The target is the crossover junction endodeoxyribonuclease RusA.

Target sequence: MMRFELPFPPTVWDIYVGWGKTRRKSPEYAKWVQDCGWFIRGRNDRIDTPFSLCVALKRPHSRMDLDNRLKPILDVLQHYQVIKNDNLCERITMTWDADIKSDCVVIVQRAEEALAA

Starting minibinder sequence: MESKEELASRILRRVIEELERRGLSKNPDNVNEVLKEVGEESVRSLEFPSRKAKRRFITDVVELIIDGLGEIFG

A model of the two together, with the target as the first chain:
């Protein structure tokens, strides 16, 4: 099991700016990915087998779609080689949680380890 | 039910209309801000069998919109 406390993730709509030859990762997305490195590097075994993902987000004061933040989270885990590929994800749980201290808590477990003993 | 292509086209049309309504130039920052607002609004009522299905569908829609912007604004 690996547990990360991350900055509040952007949405799938925030990843890119521009189109054609001007298409690039948005500055906000790029900074968020870089900031995640402070919390992820040096704390993981690469998961190359089926896994489960649990995400808890601290609810902001406005209505936001929880599911739109899934893509950036999986991308950053793959970027820092916590997971080999997001298609190995067998189970996803996402929730708003007012009681977490950080903005975002992410838990990744191998499917074998996610079974209750 | 609306296909990926139909949704992408509707969102793209709404983005262009909203830029015109606000009097905003079509620079990447303006387009991104409007796309986020229109995109989140347009998908809020959609229902999916799973979070994984929604993620894949919306990711594909975003790619179609970006391709469409390239076709229009070149």
């Amino acid at each position: 099991m690996m547990r990360f406390e991350l900055p509040f993730p952007p949405t799938v709509w925030d990843i890119y700016v521009g189109w054609g030859k001007t298409r690039r990762k948005s500055p906000e997305y790029a900074k968020w990915v870089q900031d995640c490195g402070w919390f992820i590097r040096g704390r993981n075994d690469r998961i190359d087998t089926p896994f489960s993902l649990c995400v808890a987000l601290k609810r902001p004061h406005s209505r936001m779609d929880l599911d739109n933040r899934l893509k950036p989270i999986l991308d950053v885990l793959q970027h820092y080689q916590v997971i080999k590929n997001d298609n190995l994800c067998e189970r996803i749980t996402m929730t708003w949680d007012a009681d977490i201290k950080s903005d975002c808590v992410v838990i990744v477990q191998r499917a074998e380890e996610a079974l209750a003993a | 039910m609306e296909s990926k292509e139909e949704l992408a086209s509707r969102i793209l049309r709404r983005v262009i209309e909203e830029l015109e309504r606000r009097g905003l130039s079509k620079n990447p920052d303006n387009v991104n801000e409007v796309l986020k607002e229109v995109g989140e609004e347009s998908v809020r009522s959609l229902e999916f069998p799973s979070r994984k299905a929604k993620r894949r569908f919306i990711t594909d829609v975003v790619e179609l919109i970006i391709d469409g912007l390239g076709e229009i604004f070149g």

All structures here are predictions, and every statement about binding is inferred from them rather than measured.

## Trial 1: L69V

L69V, in the binder's third helix, is predicted to diminish binding. L69 rests against the target's W19, whereas the valine variant cannot be placed reliably on the target. The shorter side chain may fall short of the indole ring.

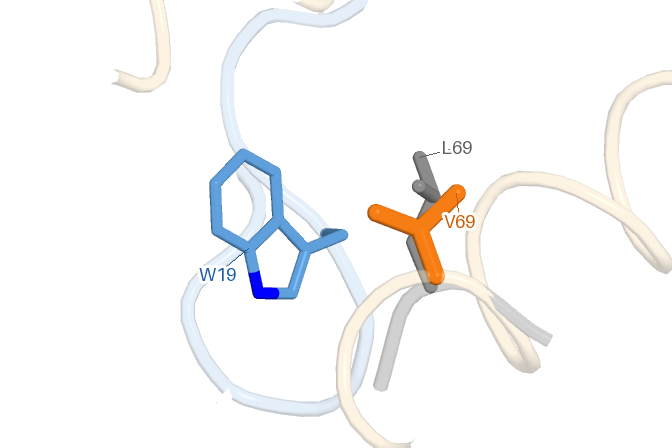
L69V beside the target's W19, with the old side chain in gray, the new one in orange and target residues in blue. Each close-up shows one of several predicted models, with close polar atoms joined by dashes; the discussion ignores those that don't recur across predictions.

## Trial 2: G39T

With G39T in its second helix, the binder is less likely to bind, by the model. G39 only grazes the target's W13, and the variant's binding mode is uncertain. A branched side chain may crowd the tryptophan, and it is also an awkward fit for a helix.

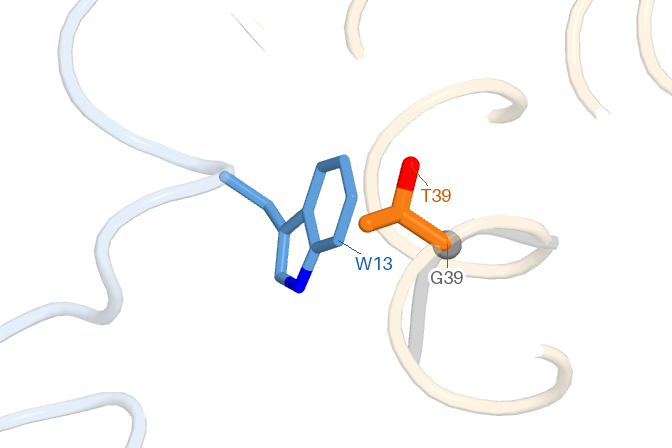
G39T, laid onto the parent's pose, with the target's W13.

## Trial 3: K36E

K36E is computed to be unfavorable. From the second helix, K36 lies against the target's W13 and D14 and forms a salt bridge with D14. The variant has no dependable placement, plausibly because the charge reversal turns that attraction into repulsion.

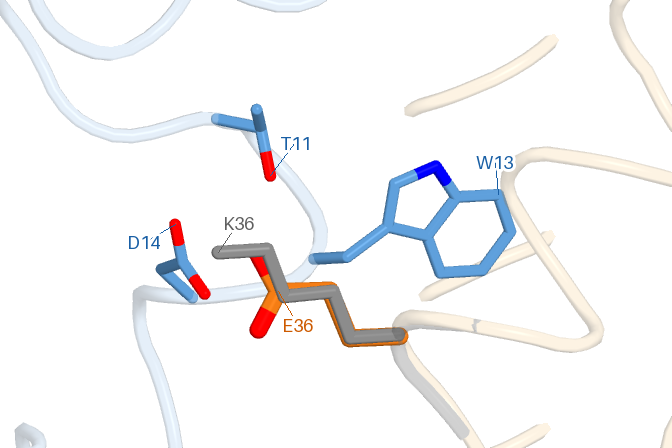
K36E, laid onto the parent's pose, with the target's T11, W13 and D14.

## Trial 4: I11A

The first-helix replacement I11A is predicted to be deleterious, and leaves the complex poorly defined. I11 makes only marginal contact with the target's W13, which hardly explains the loss. It may instead support the binder's own hydrophobic core.

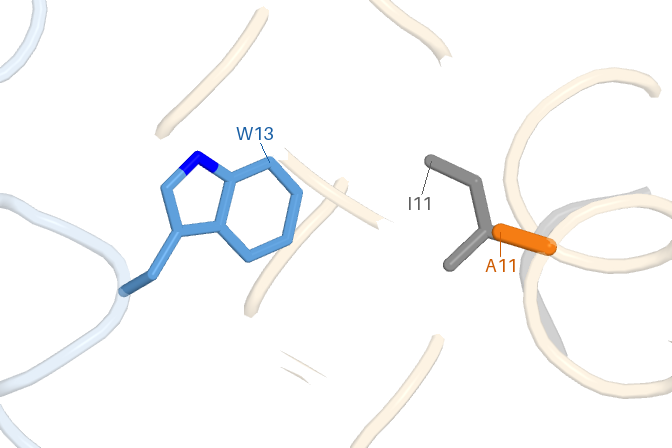
I11A and the target's W13.

## Trial 5: P28L

The P28L variant is predicted to bind more weakly. P28, in the second helix, sits against G18 in a target loop, and with leucine no clear binding mode emerges. Hydrophobic bulk seems a poor exchange for the compact proline ring here.

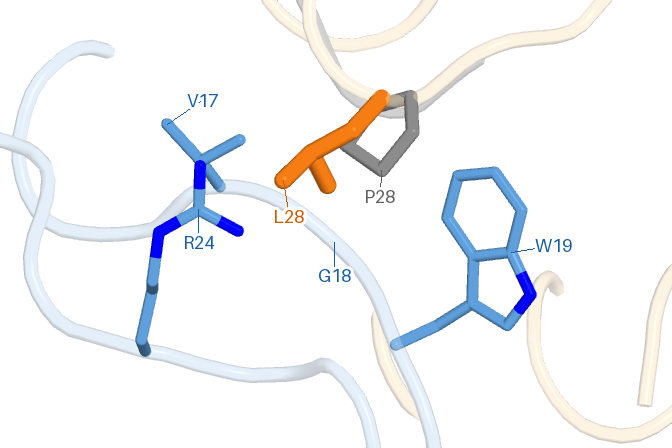
P28L, laid onto the parent's pose, with the target's V17, G18, W19 and R24.

## Trial 6: P28E

P28E is predicted to boost binding. The glutamate keeps proline's contact with the target's G18, extends to W19 and forms a salt bridge with R24. Elsewhere, the binder's D67 pairs with the target's R23, while the binder's I66 loses contact with the target's Y16. Acidic partners for the loop's arginines probably account for the gain, and this variant becomes the parent sequence.

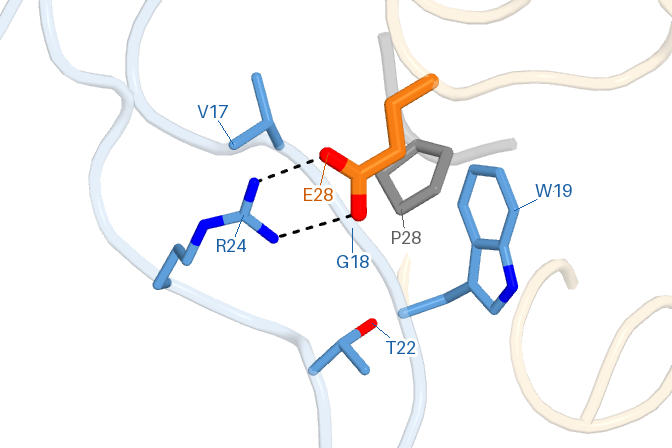
P28E with the target's V17, G18, W19, T22 and R24.

## Trial 7: E28D

E28D makes the design far less likely to bind, by the model. The parent's contacts with the target's G18, W19 and R24 give way to an uncertain placement. Aspartate keeps the charge but is one methylene shorter, which suggests that reach matters.

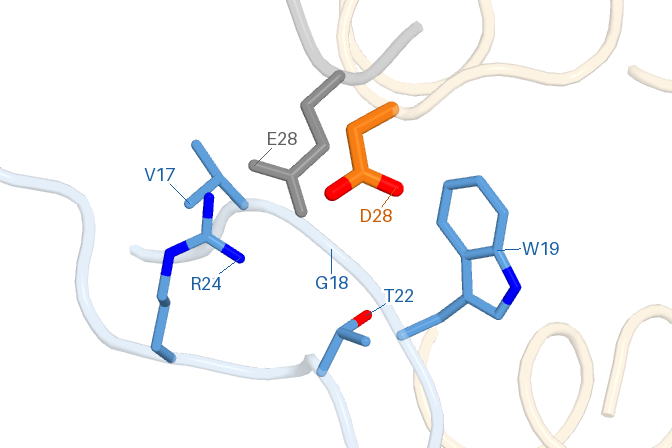
E28D with the target's V17, G18, W19, T22 and R24.

## Trial 8: V62E

V62E, in the third helix, is computed to be highly unfavorable. V62 nestles against the target's V12 and W13, whereas the variant finds no convincing fit. Burying a carboxylate against these nonpolar side chains would probably be costly.

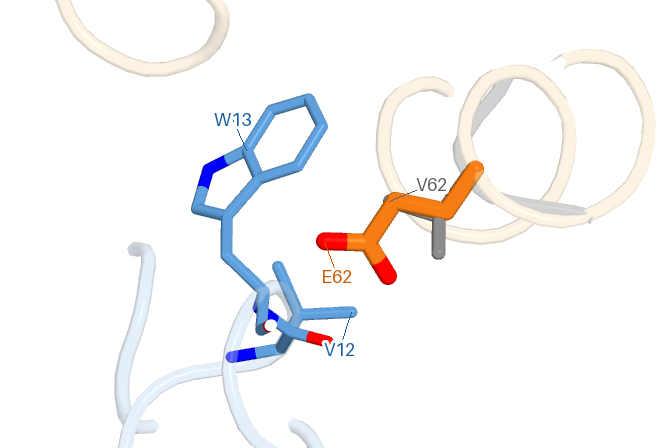
V62E, laid onto the parent's pose, with the target's V12 and W13.

## Trial 9: E28A

Binding is predicted to diminish sharply with E28A, and the complex again becomes ill defined. Alanine has neither the charge to pair with the target's R24 nor glutamate's length to lie along G18 and W19. Together with E28D, this suggests that the benefit of E28 requires both.

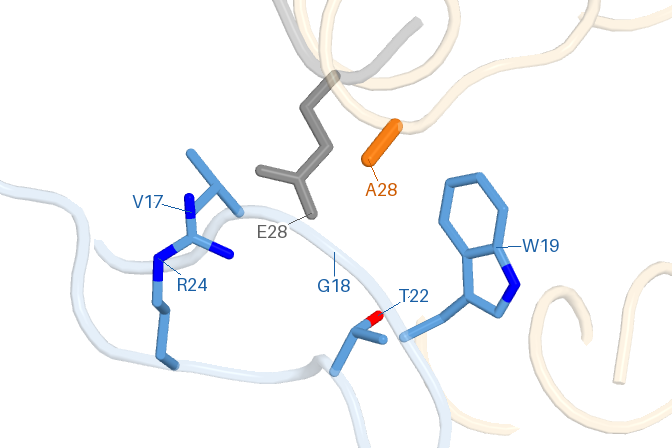
E28A with the target's V17, G18, W19, T22 and R24.

## Trial 10: I66Y

The I66Y variant is predicted to bind much more tightly. In the parent, this third-helix isoleucine contacts the target's R23. Tyrosine retains that contact, adds Y16 and V17, and hydrogen-bonds to the backbone of Y16. A broad ring tipped with a hydroxyl seems well suited to a loop offering both nonpolar surface and exposed backbone. The parent sequence now carries P28E/I66Y.

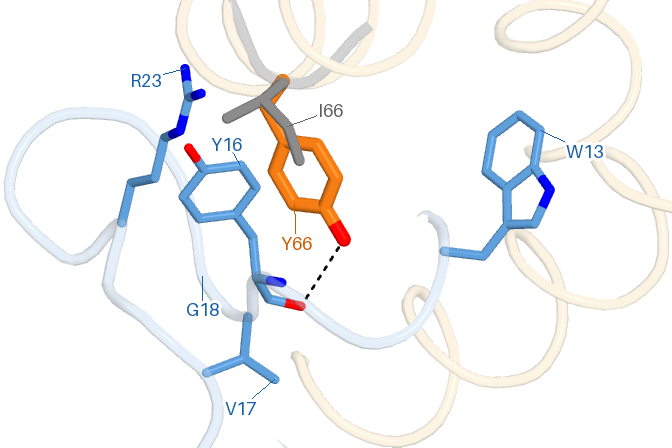
I66Y with the target's W13, Y16, V17, G18 and R23.

## Trial 11: Y66K

Y66K is predicted to be strongly deleterious. Tyrosine's contacts with the target's Y16, V17 and R23 have no reliable counterpart in the variant. Lysine lacks the flat ring and would bring a positive charge near R23, and either could contribute.

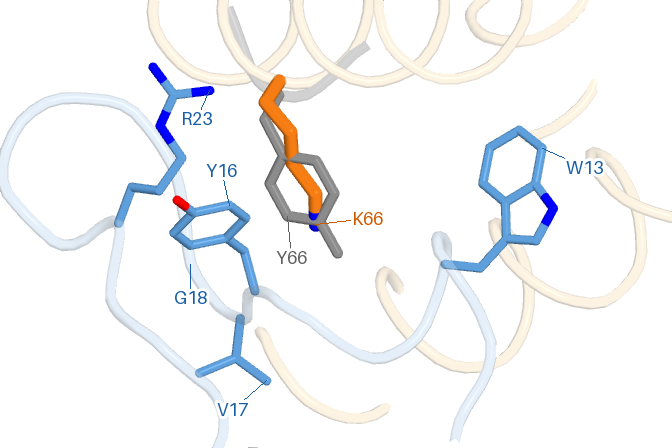
Y66K with the target's W13, Y16, V17, G18 and R23.

## Trial 12: F73I

F73I, at the end of the third helix, is predicted to be neutral. Both side chains lean on the target's W19, so a sizeable hydrophobic group appears to suffice without being aromatic. The binder's Y66 also picks up a contact with the target's G18, to no evident benefit. The parent keeps F73.

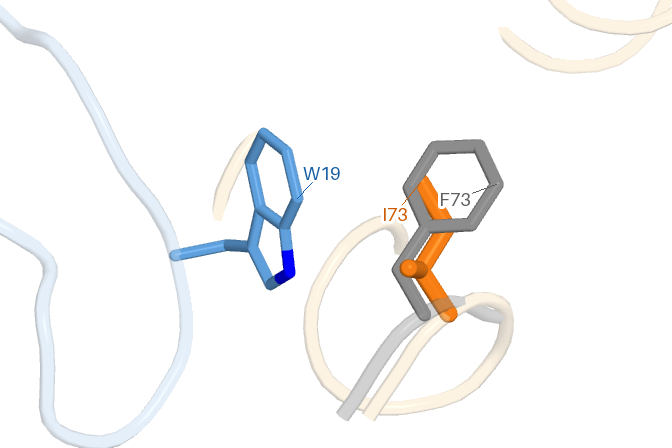
F73I and the target's W19.

## Trial 13: R55W

R55W is predicted to be beneficial. From the third helix, R55 lies against the target's L70, K71 and L74 and forms a salt bridge with D86. Tryptophan gives up the salt bridge but touches all of these residues. Its indole probably covers the leucines and the aliphatic stem of K71 well enough to outweigh the lost charge pair. R55W joins the parent sequence.

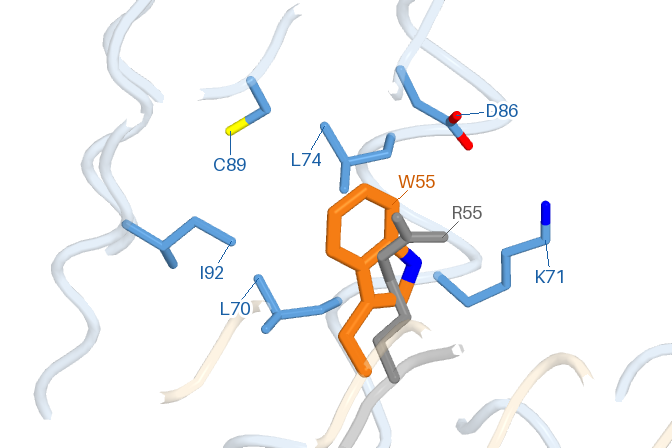
R55W with the target's L70, K71, L74, D86, C89 and I92.

## Trial 14: V62A

V62A is predicted to diminish binding. Alanine still touches the target's W13 but no longer reaches V12. The binder's Y66 shifts its hydrogen bond from the backbone of the target's Y16 to that of W13, while the binder's E63 loses its hydrogen bond to Y16 and its E40 loses contact with W13. Valine thus seems to fill a nonpolar space and keep other contacts in register.

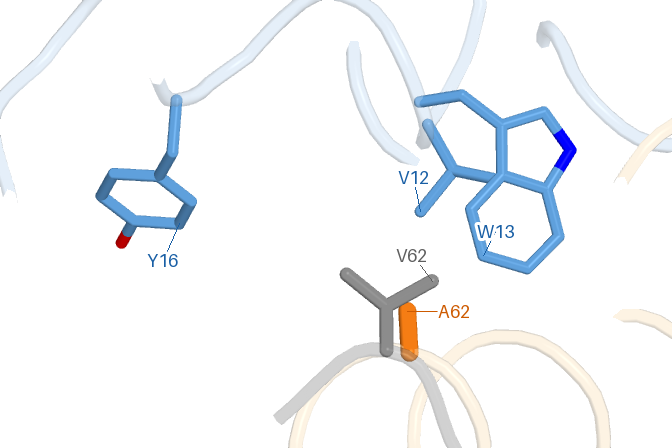
V62A with the target's V12, W13 and Y16.

## Trial 15: E47Q

E47Q leaves predicted binding essentially unchanged. Neither residue makes persistent contact with the target from this binder loop, so the charge probably matters little. The replacement is not retained.

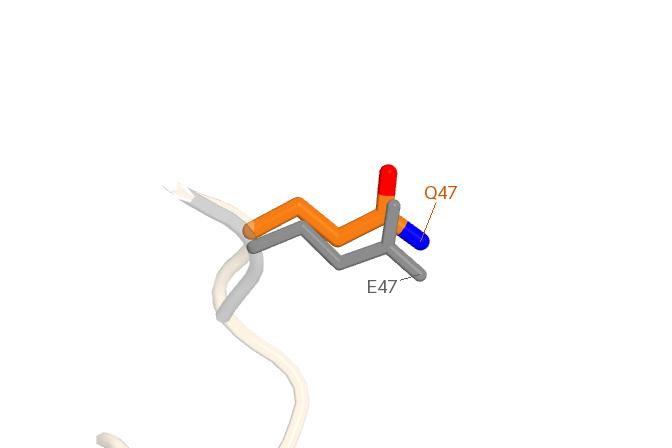
E47Q, with no target residue close enough to be drawn.

## Trial 16: K26P

K26P is computed to be neutral. Lysine and proline alike only brush the target's W19, and this binder loop apparently tolerates the more rigid residue. The parent keeps K26.

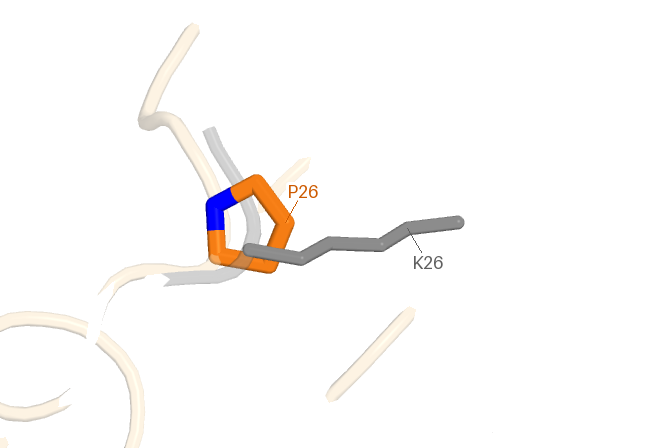
K26P, with no target residue close enough to be drawn.

## The resulting design

The best design carries P28E/R55W/I66Y. It has a confidently modelled interface and is predicted to bind much more tightly than the starting minibinder.

Final sequence: MESKEELASRILRRVIEELERRGLSKNEDNVNEVLKEVGEESVRSLEFPSRKAKWRFITDVVELIYDGLGEIFG

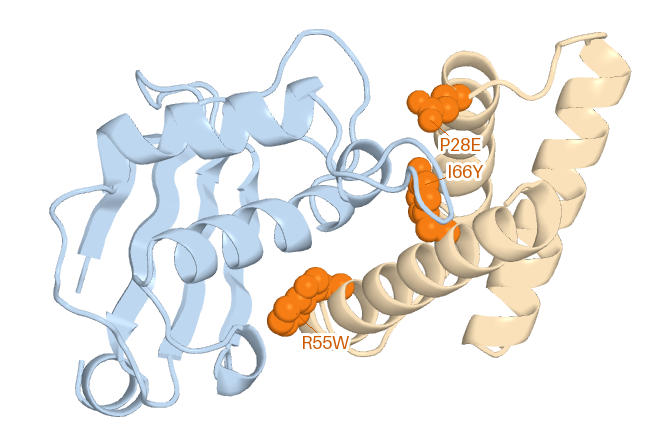
The whole final complex, with the target in pale blue, the binder in pale orange and the side chains that differ from the start as orange spheres.

The predictions favor nonpolar cover for the target's W13 and W19. The binder's L35, V62 and I65 meet W13, and its V31, L69 and F73 meet W19. Valine suits position 62, leucine suits 69, and either phenylalanine or isoleucine serves at 73. Large aromatic residues are favored at two sites: tyrosine at 66, against the target's Y16 and R23, and tryptophan at 55, over the target's L70, K71 and L74.

Around these contacts, the model favors complementary charge, with glutamate at binder position 28 reaching the target's R24 and lysine at 36 facing its D14. The binder's E63 and D67 also pair with the target's R23, and its R51 and K54 with the target's D67, although these positions are not varied here.

The predictions argue against shortening the binder's side chains at 11, 28, 62 or 69, and against leucine at 28, threonine at 39, an acid at 36 or 62, and lysine at 66.